Fitting a nanobody to a FLYWCH-type domain-containing protein

How can a binder cover a surface where oily and charged side chains lie side by side? Burying hydrocarbon is usually favorable, but burying a polar group is costly unless a new partner replaces the water around it. Our target, a FLYWCH-type domain-containing protein from Tubulinosematidae, poses this problem along a helix and the loops and strand beside it. All structures and binding outcomes here are computed predictions, and none comes from an experiment.

Target sequence: MKEELLKLYSLKNRELMVYDEYIYGFDKNNKHNRSWRCKIKGCKGRLYTDYEDKDVIKTVSHDHDPIPLEVAHIMIINKLRGLI

Starting nanobody (VHH): EVQLVESGGGLVQPGGSLRLSCAASGGTSSINFMGWFRQAPGKEREFVAAISLSTGIAAYADSVKGRFTISADNSKNTAYLQMNSLKPEDTAVYYCAKLRGIGYYDWGQGTLVTVSS

In silico complex, binder last:
Amino acid sequence: MKEELLKLYSLKNRELMVYDEYIYGFDKNNKHNRSWRCKIKGCKGRLYTDYEDKDVIKTVSHDHDPIPLEVAHIMIINKLRGLI
Amino acid sequence: EVQLVESGGGLVQPGGSLRLSCAASGGTSSINFMGWFRQAPGKEREFVAAISLSTGIAAYADSVKGRFTISADNSKNTAYLQMNSLKPEDTAVYYCAKLRGIGYYDWGQGTLVTVSS
Repeated sequence: MKEELLKLYSLKNRELMVYDEYIYGFDKNNKHNRSWRCKIKGCKGRLYTDYEDKDVIKTVSHDHDPIPLEVAHIMIINKLRGLI
Repeated sequence: EVQLVESGGGLVQPGGSLRLSCAASGGTSSINFMGWFRQAPGKEREFVAAISLSTGIAAYADSVKGRFTISADNSKNTAYLQMNSLKPEDTAVYYCAKLRGIGYYDWGQGTLVTVSS
């Protein structure tokens, strides 16, 4: 869980990505990658993945500590909805 | 301001079992979601398992999946961690946690689990 990409979904079915105990929302497709924005309001953390969302290309540091319990919470919600 | 008290830690041989409890008391909020973390000497605290008290649905770290089972008793505001097939690498102080707000947890004092032959 800590060093692997895990795709999850919000209650509104938006893509979420979990990596290294942080939660990201999808931002945009770029020319060579996909970018993801930390879900914590105001945080400058970013994640960049390949187009298949299989590999991490780079990250930008977060303004806060990892949020593992929140990760577990959204995982449980996704499990309840049958999405994982 | 929920007070969390862990219990059930101890010394066991590899392959053994232990059951941890985390009782929540105090504060003004209902306990809806509780988790377990552990910290081995010289290592970062890591997630172990969590449970929704209202649904009973759980999530586990890959390292414990299939060996540990988290459960809850809503009437007692208590979560349990059944640890089976224990290995030396499970040796750690185990902490109970509750989500207070985004990025803010209430923590217990910890209970030591030692797995040694």

Residues are numbered sequentially along each chain, not by an antibody scheme. Every mutation is in the binder, whose three binding loops are CDR1, CDR2 and CDR3. Each mutant is made from, and compared with, the reference, meaning the best design so far. The first reference is the starting nanobody, which cannot be placed on the target with confidence.

1. What does A50W, a change from a methyl group to a large aromatic side chain in CDR2, do? Result: It is predicted to weaken binding. Neither design has a dependable position on the target, so contacts cannot explain the loss. A50 stays.

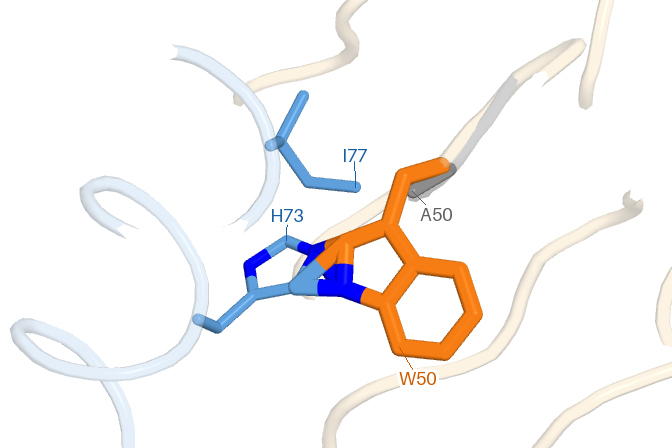
A50W near target H73 and I77 in superposed models, with the old side chain gray, the new one orange and target residues blue. Only one of the repeated predictions is pictured each time, with dashes for its possible hydrogen bonds; only those that persist from model to model count as bonds in the text.

2. What follows from pairing G35A in CDR1 with Y105F in CDR3? Result: Predicted binding is about the same. In the mutant, F105 rests against target H73, while A35 finds no consistent partner. The old contacts are uncertain, so we cannot tell what removing the tyrosine hydroxyl changes. Neither mutation is kept.

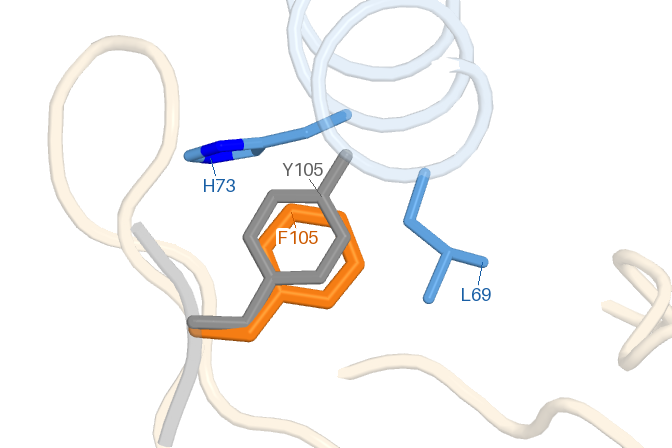
Y105F in superposed models, beside target L69 and H73.

3. How do A58L in CDR2 and K98R in CDR3 fare together? Result: The pair is predicted to impair binding. One adds hydrophobic bulk, and the other spreads a positive charge over a broader group. With no reliable contacts before or after, neither can be singled out, and both are dropped.

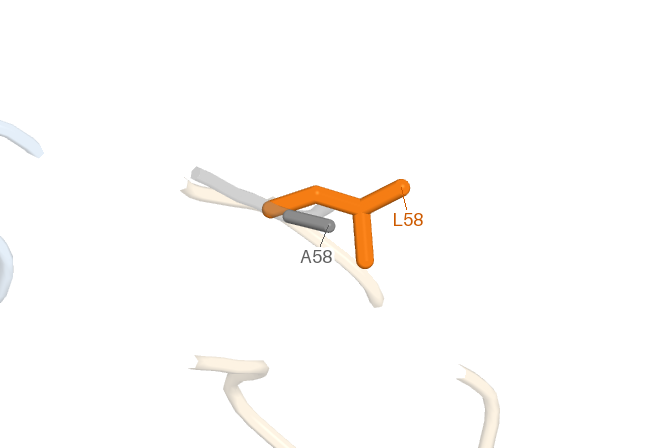
A58L in superposed models, with no target residue near enough to draw.

4. What happens when CDR3 takes L99Y, G103N and Y105F at once? Result: The modelled interface deteriorates. The loop gains a ring, gives up a flexible glycine and loses the hydroxyl at 105, but its placement remains too uncertain to show which change matters. The reference stands.

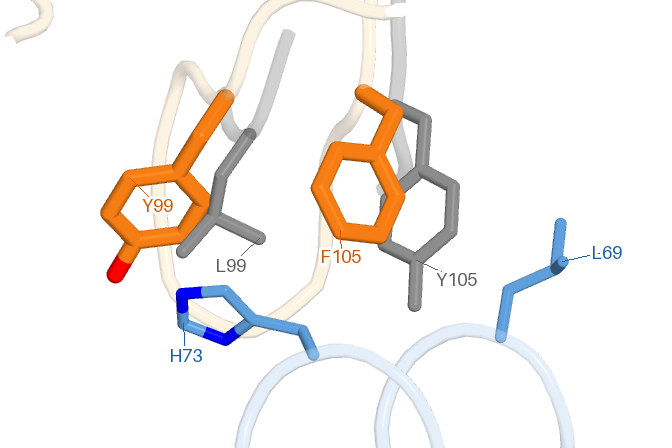
Y105F and L99Y in superposed models, with target L69 and H73.

5. How does CDR2 respond to A50F? Result: Binding is predicted to weaken. There are again no trustworthy contacts to compare. Since phenylalanine and tryptophan each do worse than alanine, position 50 may have little room for a ring. The mutation is discarded.

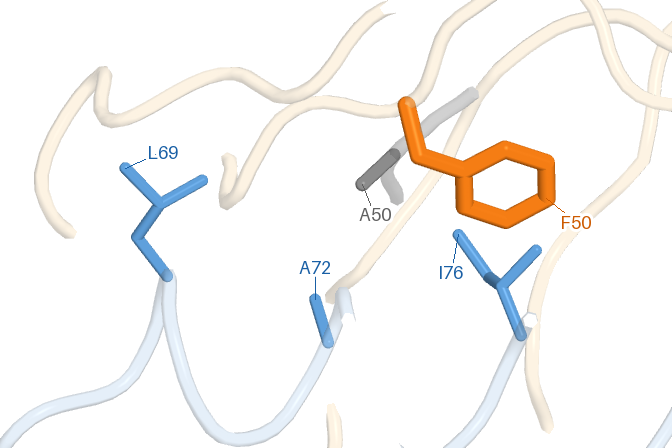
A50F with target L69, A72 and I76.

6. What comes of G35N in CDR1 combined with A59L in CDR2? Result: The modelled interface is essentially unchanged in quality. Adding an amide and a branched hydrocarbon leaves the binding arrangement unresolved. Both may be tolerated, or their effects may cancel. Neither is carried forward.

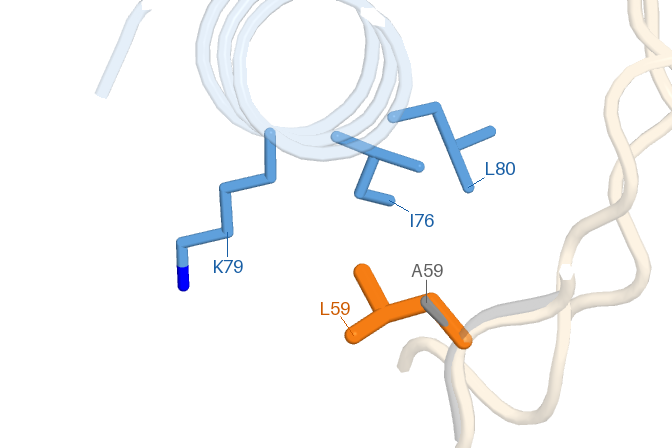
A59L in superposed models, near target I76, K79 and L80.

7. What is the effect of S52Y in CDR2? Result: It is predicted to impair binding. Tyrosine retains a hydroxyl but holds it at the end of a large, rigid ring. That shape may fit poorly, although the models are too uncertain to confirm it. The reference keeps serine.

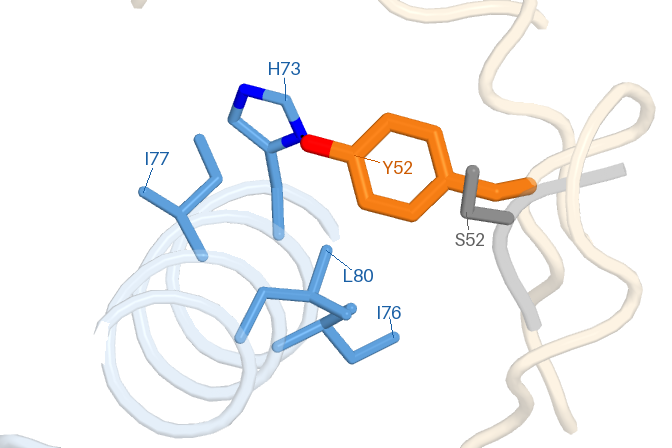
S52Y alongside target H73, I76, I77 and L80.

8. What if A50T in CDR2 accompanies L99D in CDR3? Result: The modelled interface deteriorates, and the pair is set aside. Both mutations add polarity, and aspartate brings a charge that would be expensive to bury. Without credible contacts for either design, that explanation is only a possibility.

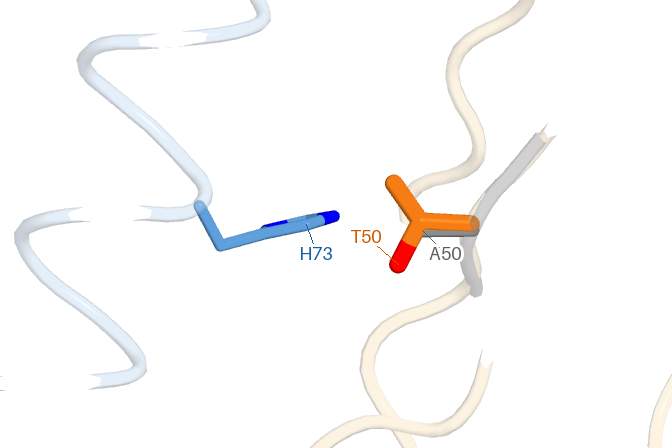
A50T in superposed models, next to target H73.

9. Does I57F in CDR2 alter the prediction? Result: Predicted binding hardly moves. Neither side chain can be assigned a target partner, but the position appears to accept an aromatic hydrophobic group about as well as a branched one. I57 remains.

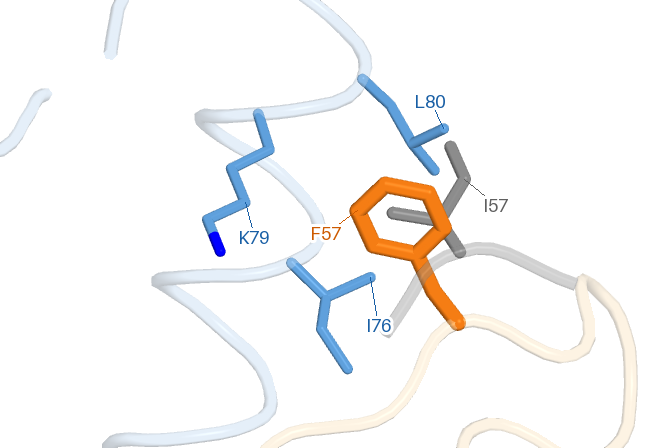
I57F with target I76, K79 and L80.

10. What about I57D at the same position? Result: This mutation is predicted to weaken binding and is not kept. Contacts still offer no explanation, but the comparison is useful. Isoleucine and phenylalanine perform alike while the smaller, charged aspartate falls behind, suggesting a preference for hydrophobic bulk.

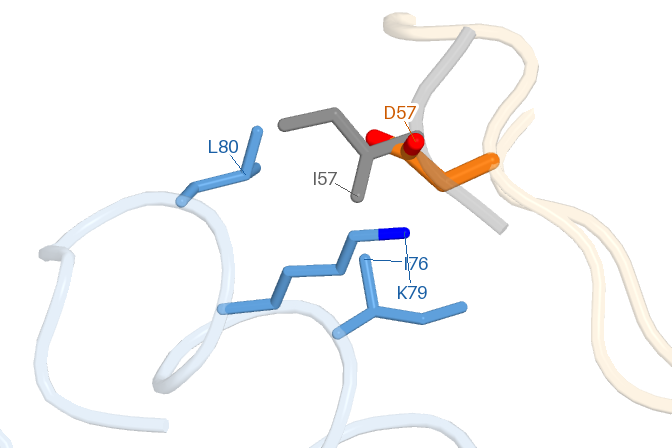
I57D with target I76, K79 and L80.

11. What does adding a hydroxyl to CDR2 through A58S do? Result: It is predicted to impair binding. Serine is only a little larger than alanine, so even a modest gain in size or polarity seems unwelcome here. The uncertain placement hides the cause, and the reference is unchanged.

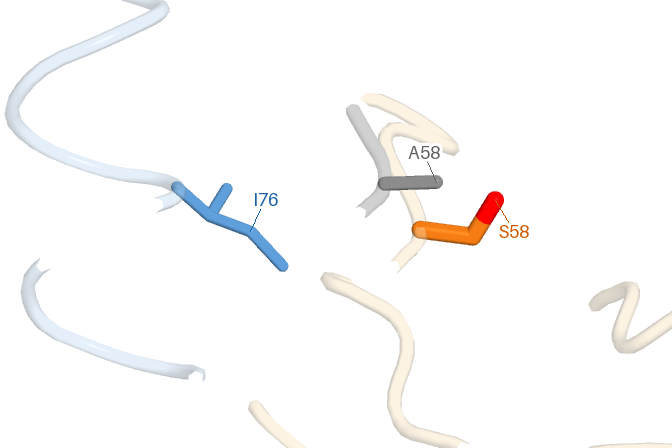
A58S beside target I76.

12. How does removing a methyl group from CDR2 with A59G play out? Result: The modelled interface deteriorates. Glycine could loosen the backbone or take away a small packing surface, but no dependable contacts distinguish these ideas. A59 is retained.

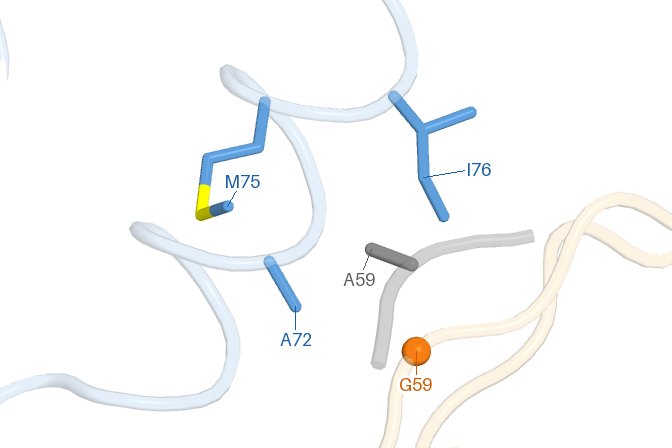
A59G near target A72, M75 and I76.

13. What happens with I102F in CDR3? Result: It is predicted to strengthen binding, and this mutant becomes the reference. Where I102 has no reliable position, F102 settles against target I23, K39, I40, I67 and E70. These residues bring a strand, loops and the helix together in one patch. The broad ring probably suits the isoleucines there, along with the hydrocarbon stems of lysine and glutamate, which can offer packing surface despite their charged tips.

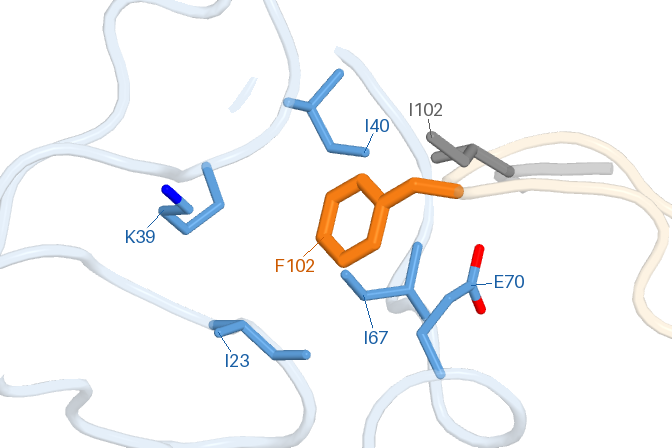
I102F with target I23, K39, I40, I67 and E70.

14. How does S52L in CDR2 fare alongside L99V and Y104S in CDR3? Result: The modelled interface improves greatly, and all three enter the reference. S52 has no consistent target partner, whereas L52 packs against target I76. L99 meets target L69, E70 and H73, and the shorter V99 keeps L69 and E70. Position 104 only grazes target E70, as either tyrosine or serine. Elsewhere, binder A59 gains contact with target I76, and binder F102 loses target I23. The new hydrophobic pairing at 52 is a plausible contributor, with leucine perhaps fitting where the earlier tyrosine does not, but the credit belongs to the combination.

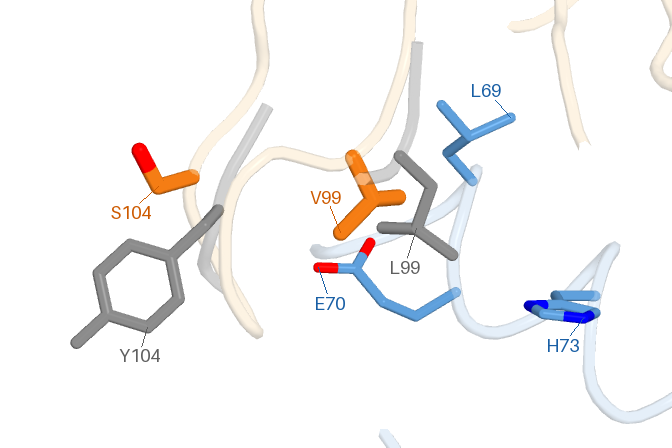
L99V and Y104S near target L69, E70 and H73.

15. What follows from A58F in CDR2 with F102Q and G103R in CDR3? Result: The set is predicted to weaken binding severely and is rejected. In the reference, A58 brushes target I76, F102 lies against target K39, I40, I67 and E70, and the G103 backbone hydrogen-bonds to target E70. The mutant can no longer be placed reliably. Polar glutamine is probably a poor substitute for the ring, and arginine may disturb the backbone shape at 103 even though its charge complements glutamate. Bulk at 58 could also contribute.

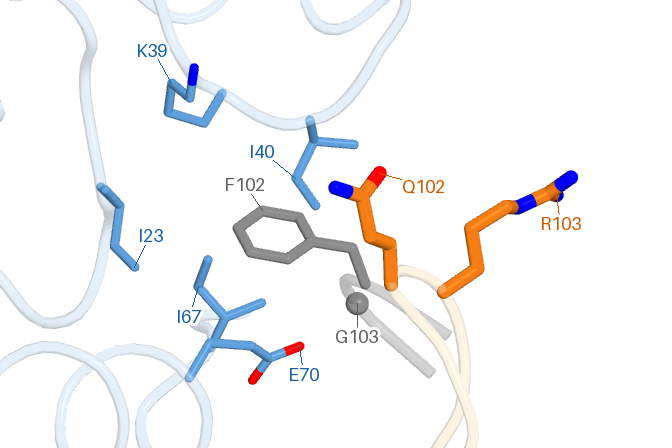
F102Q and G103R in superposed models, with target I23, K39, I40, I67 and E70.

16. What does F33V do in CDR1? Result: Binding is predicted to strengthen, so V33 joins the reference. F33 contacts target L69, A72, H73 and I76, while valine keeps only L69 and H73. Other contacts shift too: binder F47 trades target A72 for L69, binder L52 gains target H73, and binder A59 loses target I76. The smaller side chain may let its neighbors sit more comfortably against the helix. A residue that touches more of the target is not necessarily the better choice.

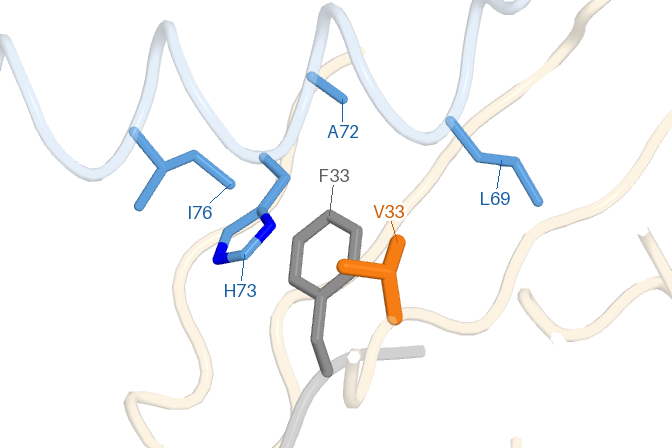
F33V with target L69, A72, H73 and I76.

17. What comes of combining A58G in CDR2 with G101S in CDR3? Result: The pair is predicted to improve binding and is carried forward. Before and after, position 58 only skims target I76 and position 101 only skims target E70, so contacts do not explain the gain. Adding a glycine to one loop and removing one from another may adjust their shapes, but the two effects cannot be separated.

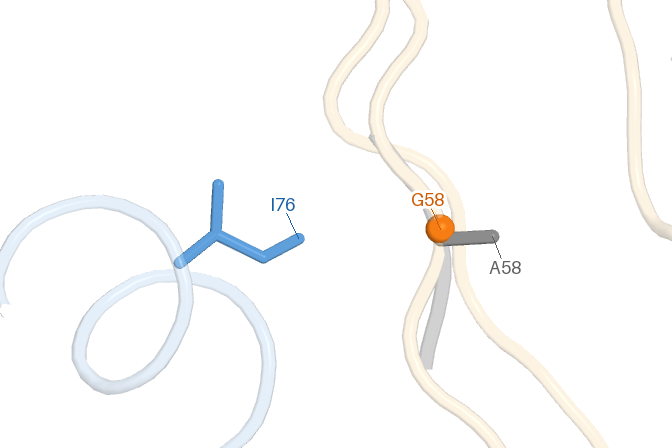
A58G beside target I76.

18. How does CDR2 respond to I57Q together with G58L? Result: The modelled interface deteriorates sharply, and the reference stands. I57 packs against target I76 and L80, but Q57 retains only I76. L58, like glycine, makes just a glancing contact with target I76, and binder L52 loses target I77. A polar amide probably covers this oily stretch poorly, in keeping with I57D. Leucine at 58 may share the blame, since every mutant with a residue larger than alanine there falls behind.

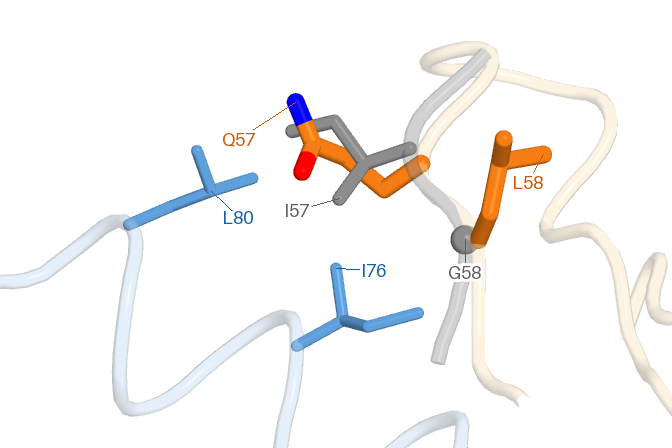
I57Q and G58L near target I76 and L80.

19. What is the effect of I31A in CDR1 with A97W in CDR3? Result: They are predicted to impair binding greatly, and neither is kept. In the reference, I31 lightly touches target H73 and A97 lightly touches target L69, while the mutant has no dependable placement. Such marginal contacts do not explain so large a loss. Tryptophan might crowd the base of CDR3, or alanine might leave CDR1 less well supported.

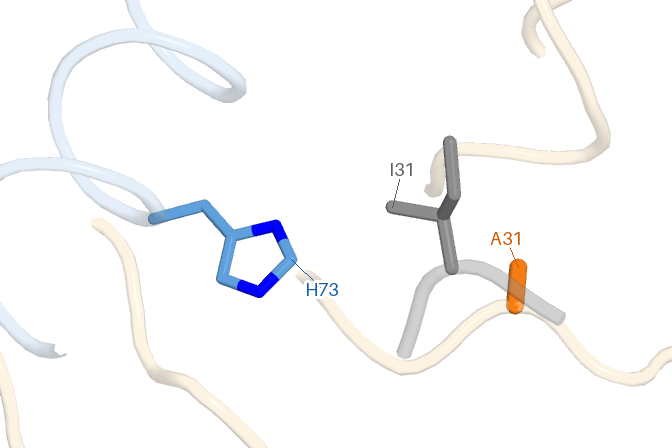
I31A in superposed models, next to target H73.

The best design overall is mutant 17, which carries F33V, S52L, A58G, L99V, G101S, I102F and Y104S. It is predicted to bind far better than the starting nanobody, and its interface is modelled with confidence.

Final sequence: EVQLVESGGGLVQPGGSLRLSCAASGGTSSINVMGWFRQAPGKEREFVAAILLSTGIGAYADSVKGRFTISADNSKNTAYLQMNSLKPEDTAVYYCAKVRSFGSYDWGQGTLVTVSS

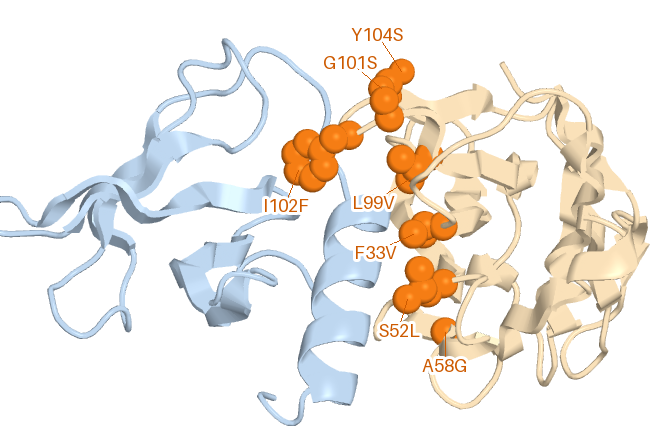
The whole final complex, with the target pale blue, the binder pale orange and side chains that differ from the start as orange spheres.

What does this target want from a binder? The predictions favor hydrophobic coverage along its helix. At one end, binder framework residues F37 and F47 meet target P68 and L69, with F47 also reaching target M1. Binder V99 and V33 join them around target L69, and V33 extends to target H73. Farther along, binder A59 meets target A72, binder L52 covers target H73, I76 and I77, and binder I57 covers target I76 and L80. Small to medium aliphatic side chains suit these loop positions, and the advantage of valine over phenylalanine at 33 is shown by a single mutation.

Beside the helix, the predictions favor phenylalanine at binder position 102, the other individually supported gain, lying against target I23, K39, I40, I67 and E70. The polar groups also find partners. Target E70 hydrogen-bonds with the binder's G103 backbone and with binder Y105, which also packs against target L69 and E70 and hydrogen-bonds to the L69 backbone. Binder L52, V99 and S104 are supported only as a group, as are G58 and S101.

The predictions favor avoiding large rings at binder position 50, tyrosine at 52, aspartate at 57, serine at 58 and glycine at 59, each tested alone in the starting design. Combined mutations add less specific warnings against glutamine at 57 or 102, aspartate at 99, bulk at 58 or 97, shortening I31 and replacing G103. Overall, the favored binder fits modest hydrophobic side chains along the helix, sets an aromatic ring in the adjoining patch and supplies hydrogen bonds to target E70.